# Designing a nanobody against a cupin barrel protein

The target is a Cupin 2 conserved barrel domain-containing protein from Nocardiaceae, possibly a single domain of it.

Target sequence: MTAIARHRLAHARSAPSGRSAETVYGGHEHRLRQTLIALTPGRRLADVPIHGEATVYIMCGRVRLTCRDSHDDAVAGDLVTIPAAHPPRVEALVESVLVLTVAKPS

Starting nanobody, numbered sequentially along the chain: EVQLVESGGGLVQTGDSLRLSCAASGSTGEFLSMAWFRQAPGKQRELVARVYLYGRIEYADFAKVRFTISRDTAKQTVYLQMSSLRPEDTAVYYCAVWDIFNDYWGQGTQVTVSS

Every structure and binding effect described here is computed rather than measured.

## 1. Position 52

What does Y to R at position 52, in the binder's CDR2, do? It is expected to help. The starting design has no reliable pose, whereas here R52 hydrogen-bonds to the backbone of target G26. Arginine's long reach may suit this exposed loop. The candidate becomes the template.

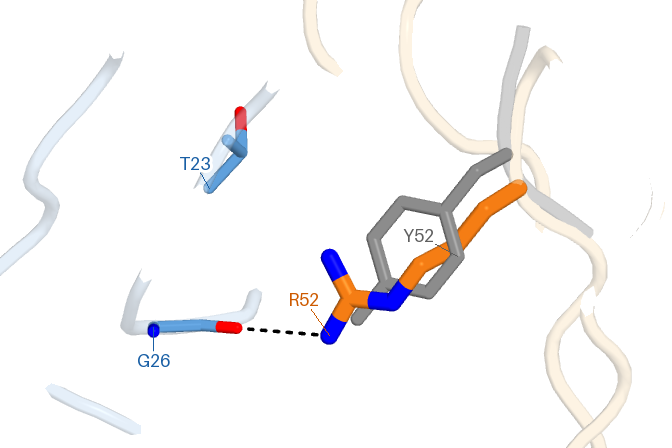
Y to R at position 52 beside target T23 and G26, with the old side chain gray, the new one orange and target residues blue. In every panel, a dashed line is a polar contact in that particular model; only those that persist from model to model count as bonds in the text.

## 2. Positions 32, 97 and 104

How does the binder take L to Y at position 32, V to I at 97 and Y to H at 104? Together they are expected to hurt badly. In the template, CDR1's L32 rests on target A21, while in CDR3, V97 makes a backbone hydrogen bond to target H28 and Y104 grazes it. The candidate finds no dependable pose, and no single replacement can be blamed.

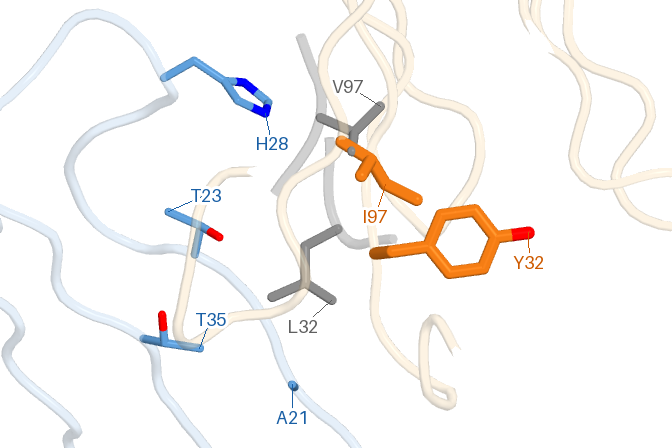
L to Y at position 32 and V to I at 97, with target A21, T23, H28 and T35.

## 3. Positions 52, 54 and 98

What about R to Y at position 52, Y to A at 54 and W to Y at 98? Little change is expected, and the template stays. Binder Y52 leans on target T23 instead of bonding to G26, and A54 gives up tyrosine's contacts with target R8, S20, A21 and E22. Binder Y98 keeps tryptophan's hydrogen bond to target T23 and most of its packing. New contacts from binder I100 and F101, to target I37 and L45, may offset the losses.

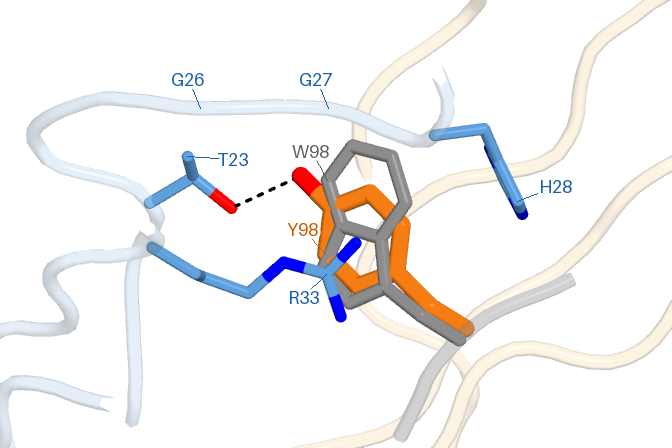
W to Y at position 98, with target T23, H28 and R33.

## 4. Position 102

Does N to Y at position 102, in CDR3, make a difference? It is expected to hurt severely. Binder N102 hydrogen-bonds to the target backbone at P49 and H51, and with tyrosine no convincing pose emerges. The ring may be too bulky this close to the target's main chain.

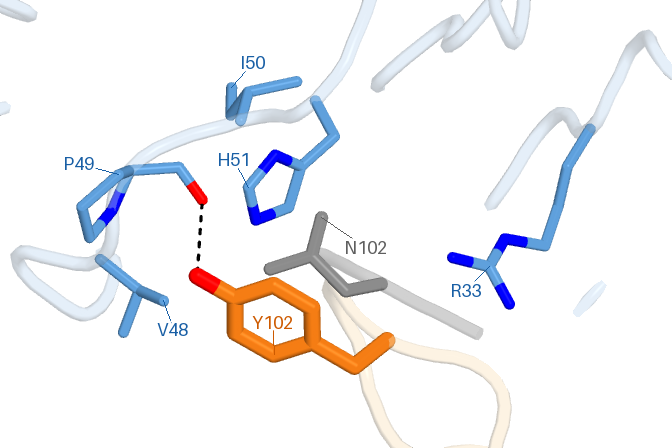
N to Y at position 102, with target P49, I50 and H51.

## 5. Positions 32, 54 and 101

What follows from L to P at position 32, Y to F at 54 and F to Y at 101? The trio is expected to hurt greatly, leaving the pose uncertain. Proline constrains CDR1, binder F54 lacks the hydroxyl available for bonding to target R8 and S20, and binder Y101 brings a hydroxyl toward the oily target residues V48, I50 and L100. Any of these could be responsible.

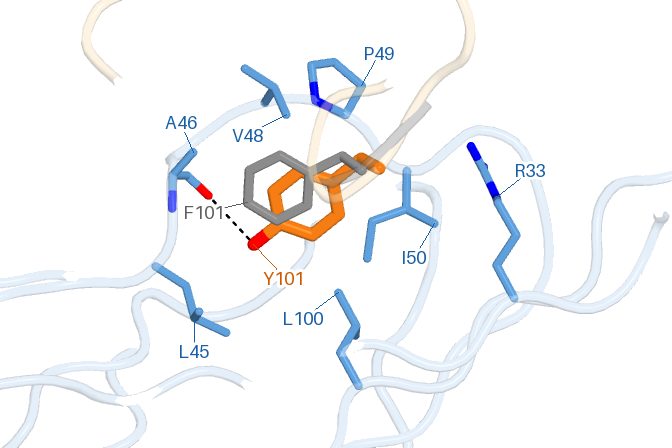
F to Y at position 101, with target V48, I50 and L100.

## 6. Position 98

How does W to R at position 98, in CDR3, fare? It is expected to hurt a great deal. Binder W98 lies against target T23, G27, H28 and R33, and the arginine candidate has no reliable pose. Repulsion from the positive R33 is a plausible cause.

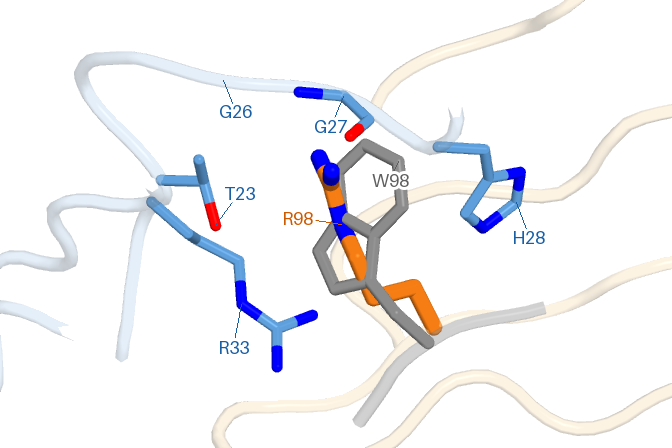
W to R at position 98, with target T23, G27, H28 and R33.

## 7. Position 103

What happens with D to E at position 103, in CDR3? This is expected to hurt sharply. Binder D103 forms salt bridges with target R33 and K104 and a hydrogen bond with H28. Glutamate keeps the charge yet yields no trustworthy pose, suggesting that its extra carbon misplaces the acid.

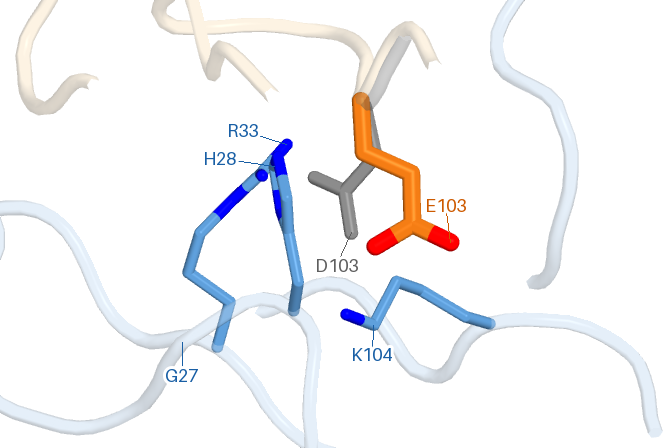
D to E at position 103, laid onto the earlier design's pose, with target H28, R33 and K104.

## 8. Position 98

And W to D at position 98? It is expected to help greatly. Binder D98 gives up tryptophan's contacts with target T23 and G27, still touches H28, and forms a salt bridge with R33. Nearby, binder D99 gains a backbone hydrogen bond to R33, and binder I100 shifts from target A21 to I37 and A46. Given arginine's result here, complementing R33's charge seems more valuable than bulk. This candidate is the new template.

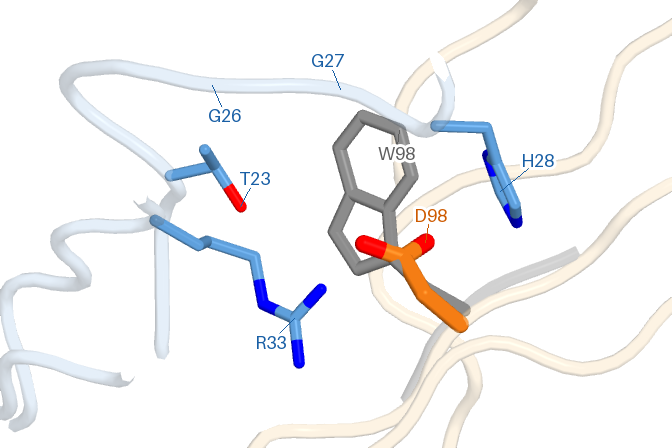
W to D at position 98, with target T23, G27, H28 and R33.

## 9. Position 102

What does N to D at position 102 bring? Essentially no change is expected. Binder D102 hydrogen-bonds to target H51 and rests against it, but loses asparagine's bond to the P49 backbone. Binder Y54 gains contacts with target R8 and E22, while binder I100 loses target A46 and L100. Either small polar residue appears to fit, and the template keeps asparagine.

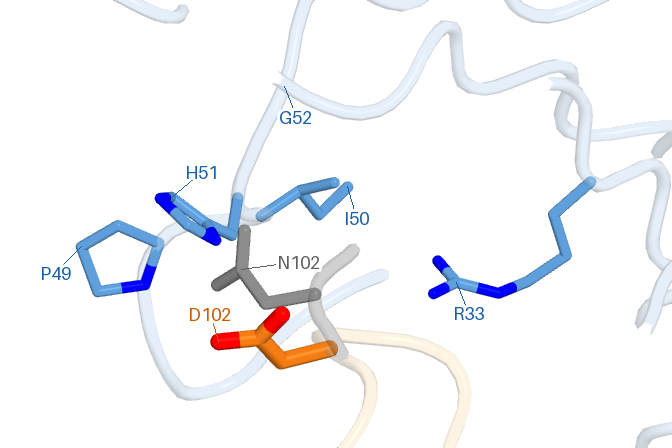
N to D at position 102, with target P49 and H51.

## 10. Positions 30, 100 and 102

How do E to D at position 30, I to P at 100 and N to D at 102 combine? They are expected to help. CDR1's position 30 has no lasting target contact either way. Binder I100 touches target I37, L45, A46 and L100, whereas P100 sits on T35 and I37 and makes a backbone hydrogen bond to R33. Binder D102 again bonds to target H51.

Proline may steady CDR3, but it is not tested alone, so the credit is shared. All three replacements enter the template.

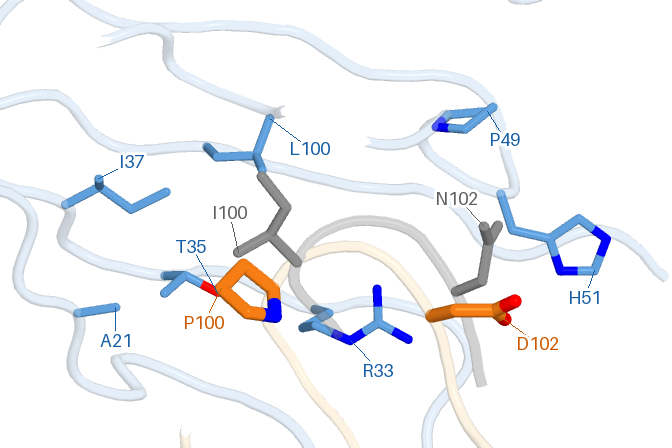
I to P at position 100 and N to D at 102, with target R33, T35, I37 and H51.

## 11. Position 52

What does R to Y at position 52 do on its own in this template? It is expected to hurt. Tyrosine rests on target T23 in place of arginine's bond to the G26 backbone, and binder Y54 loses its bond to the backbone of target A21. This agrees with the first candidate: packing seems an incomplete substitute for that hydrogen bond.

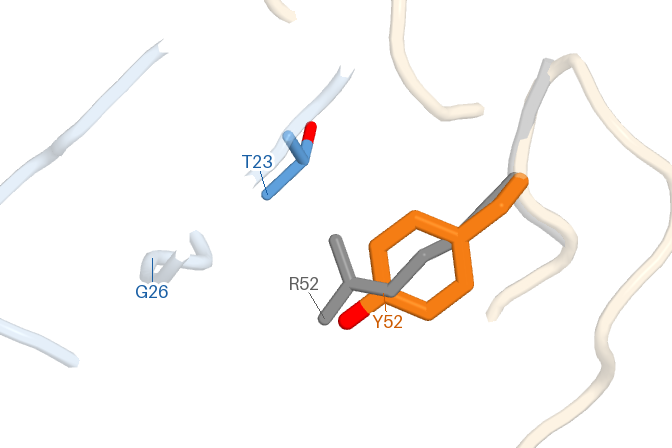
R to Y at position 52, with target T23 and G26.

## 12. Position 52

How about R to T at position 52? This replacement is expected to hurt heavily. Threonine makes no stable target contact, probably being too short to reach either G26 or T23. Binder L32 also slips off target E22 and T35, and binder E58 ends up near the like-charged target E29.

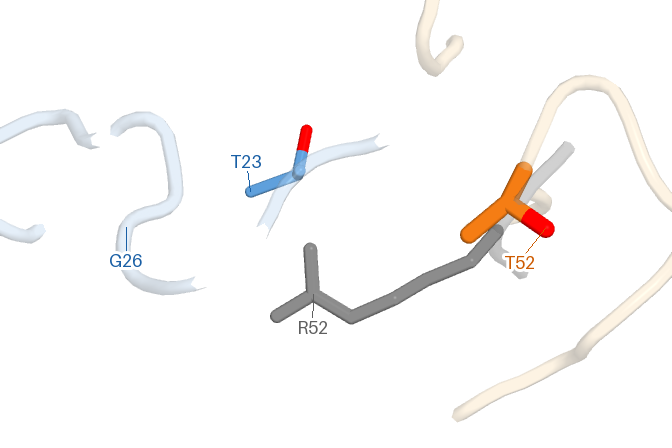
R to T at position 52, with target T23 and G26.

## 13. Position 50

Where does R to S at position 50, in CDR2, lead? It is expected to hurt considerably. Binder R50 forms a salt bridge with target E29, which short, neutral serine cannot replace. Binder V97 and Y104 also lose their backbone hydrogen bonds to target H28, so the bridge may help hold this whole target loop against the nanobody.

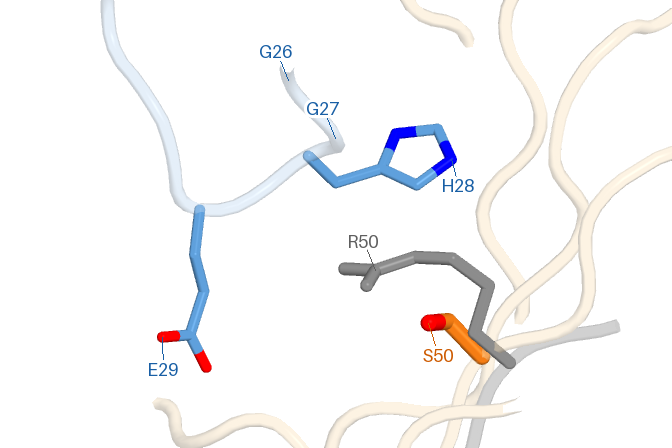
R to S at position 50, with target H28 and E29.

## 14. Position 101

What comes of F to D at position 101, in CDR3? It is expected to hurt badly. Binder F101 nestles among target L45, A46, V48, I50 and L100, its backbone bonded to that of H51. With aspartate there is no dependable pose, likely because a small charged group neither fills this hydrophobic patch nor tolerates burial in it.

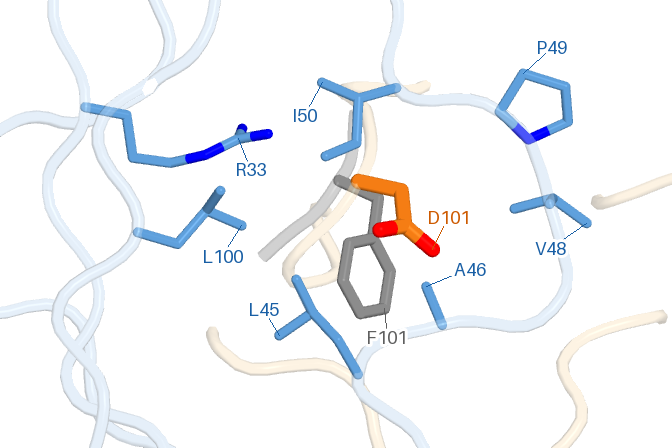
F to D at position 101, with target L45, A46, V48, I50 and L100.

## 15. Positions 32, 50 and 100

What is the effect of L to Y at position 32, R to N at 50 and P to L at 100? The set is expected to hurt severely, and no clear pose remains. It enlarges the binder side chain resting on target A21, E22 and T35, removes the charge paired with target E29, and replaces the proline on target T35 and I37. The serine result makes losing R50 a suspect, though the effects cannot be separated.

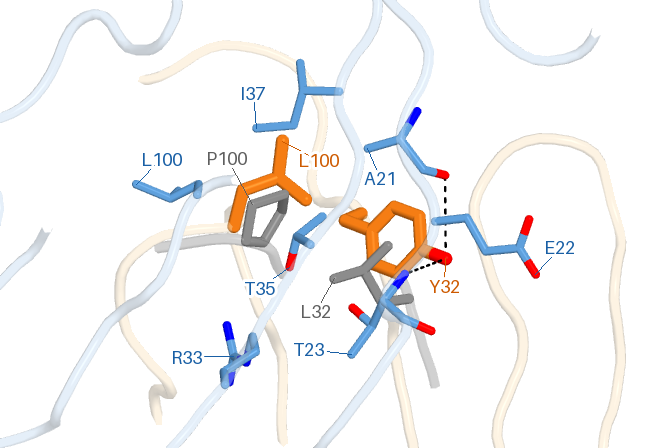
P to L at position 100 and L to Y at 32, with target A21, E22, T35 and I37.

## 16. Position 103

How does D to Q at position 103 turn out? It is expected to hurt greatly. Neutral glutamine cannot reproduce aspartate's salt bridges with target R33 and K104, and the pose becomes unreliable. Taken with glutamate, this suggests that the site needs aspartate's short length, probably along with its charge.

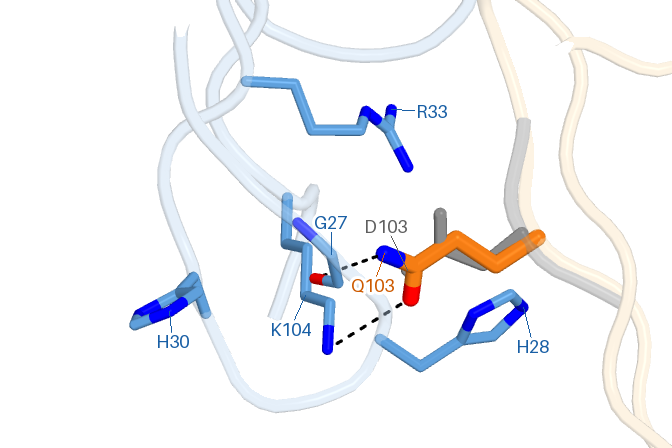
D to Q at position 103, with target H28, R33 and K104.

## 17. Position 99

Does D to G at position 99, in CDR3, matter? It is expected to hurt substantially. Glycine keeps aspartate's backbone hydrogen bond to target R33, and the only loss is binder P100's contact with target T35. The contacts hardly explain so large an effect, though glycine may make the loop too flexible.

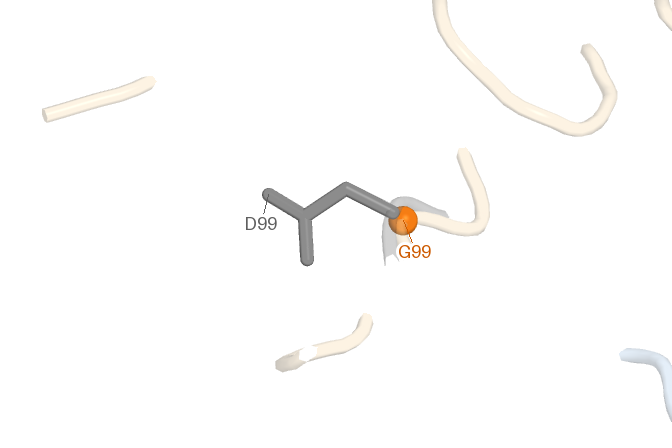
Close-up of D to G at position 99.

## 18. Position 104

What about Y to I at position 104, at the end of CDR3? This is expected to hurt sharply, with no credible pose. Binder Y104 holds target H28 through a backbone hydrogen bond that isoleucine could also make, so the contacts leave the result unexplained. Tyrosine may support the loop's own shape.

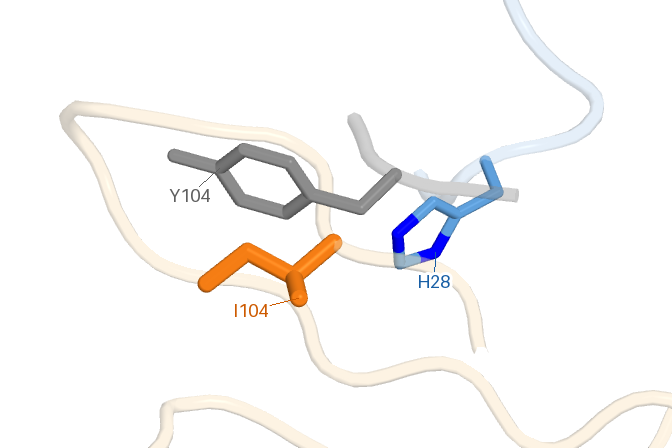
Y to I at position 104, with target H28.

## 19. Positions 32, 102 and 104

What do L to D at position 32, D to G at 102 and Y to F at 104 do together? They are expected to hurt heavily, and the pose is no longer reliable. Binder D32 puts an acid near target E22, G102 has no side chain to offer target H51, and F104 drops a hydroxyl. Their separate effects are unknown.

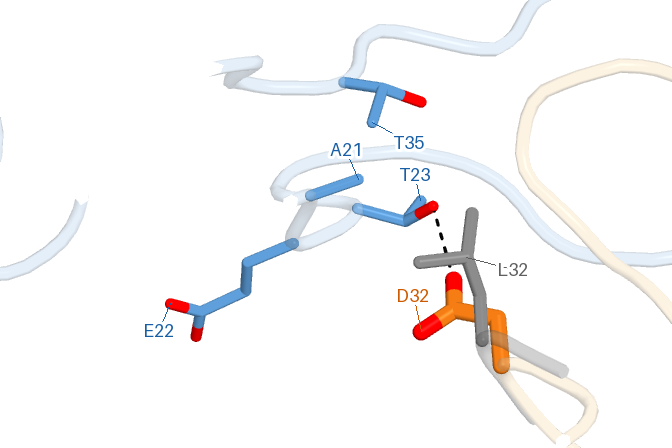
L to D at position 32, with target A21, E22, T23 and T35.

## What the target wants

The best design is candidate 10, carrying Y to R at position 52, W to D at 98, E to D at 30, I to P at 100 and N to D at 102. It is predicted to bind far better than the start, with a confidently modelled interface.

Final sequence: EVQLVESGGGLVQTGDSLRLSCAASGSTGDFLSMAWFRQAPGKQRELVARVRLYGRIEYADFAKVRFTISRDTAKQTVYLQMSSLRPEDTAVYYCAVDDPFDDYWGQGTQVTVSS

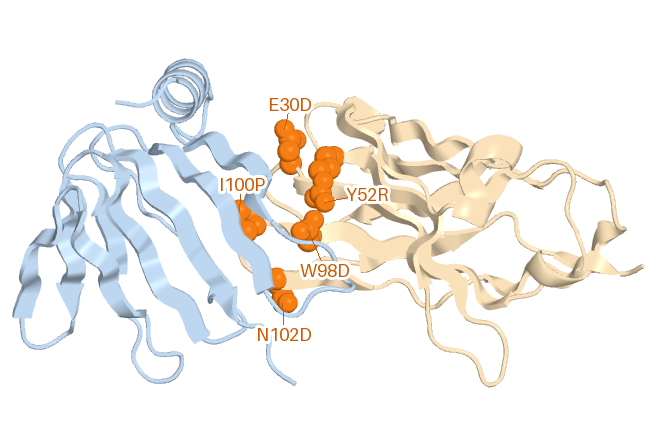
The final complex, with the target pale blue, the binder pale orange and side chains that differ from the start shown as orange spheres.

The predictions favor a CDR3 with short acids at 98 and 103, facing target R33 and, for 103, K104. They favor phenylalanine at 101 in the hydrophobic patch and a small polar residue at 102 beside target H51. Proline at 100 fits against target T35 and I37, though its support comes only from a combination. Binder D99 and Y104 are worth keeping even though they bond through the backbone.

In CDR2, they favor arginine at 50 for target E29 and at 52 for the G26 backbone. Binder Y54 and L32 cover target R8, A21, E22 and T35, but neither is tested alone. Framework residues F37 and W105 help enclose target H28.

The predictions argue against positive charge at binder position 98, an acid at 101, a bulky ring at 102, longer side chains at 103, glycine at 99 and short replacements for either CDR2 arginine.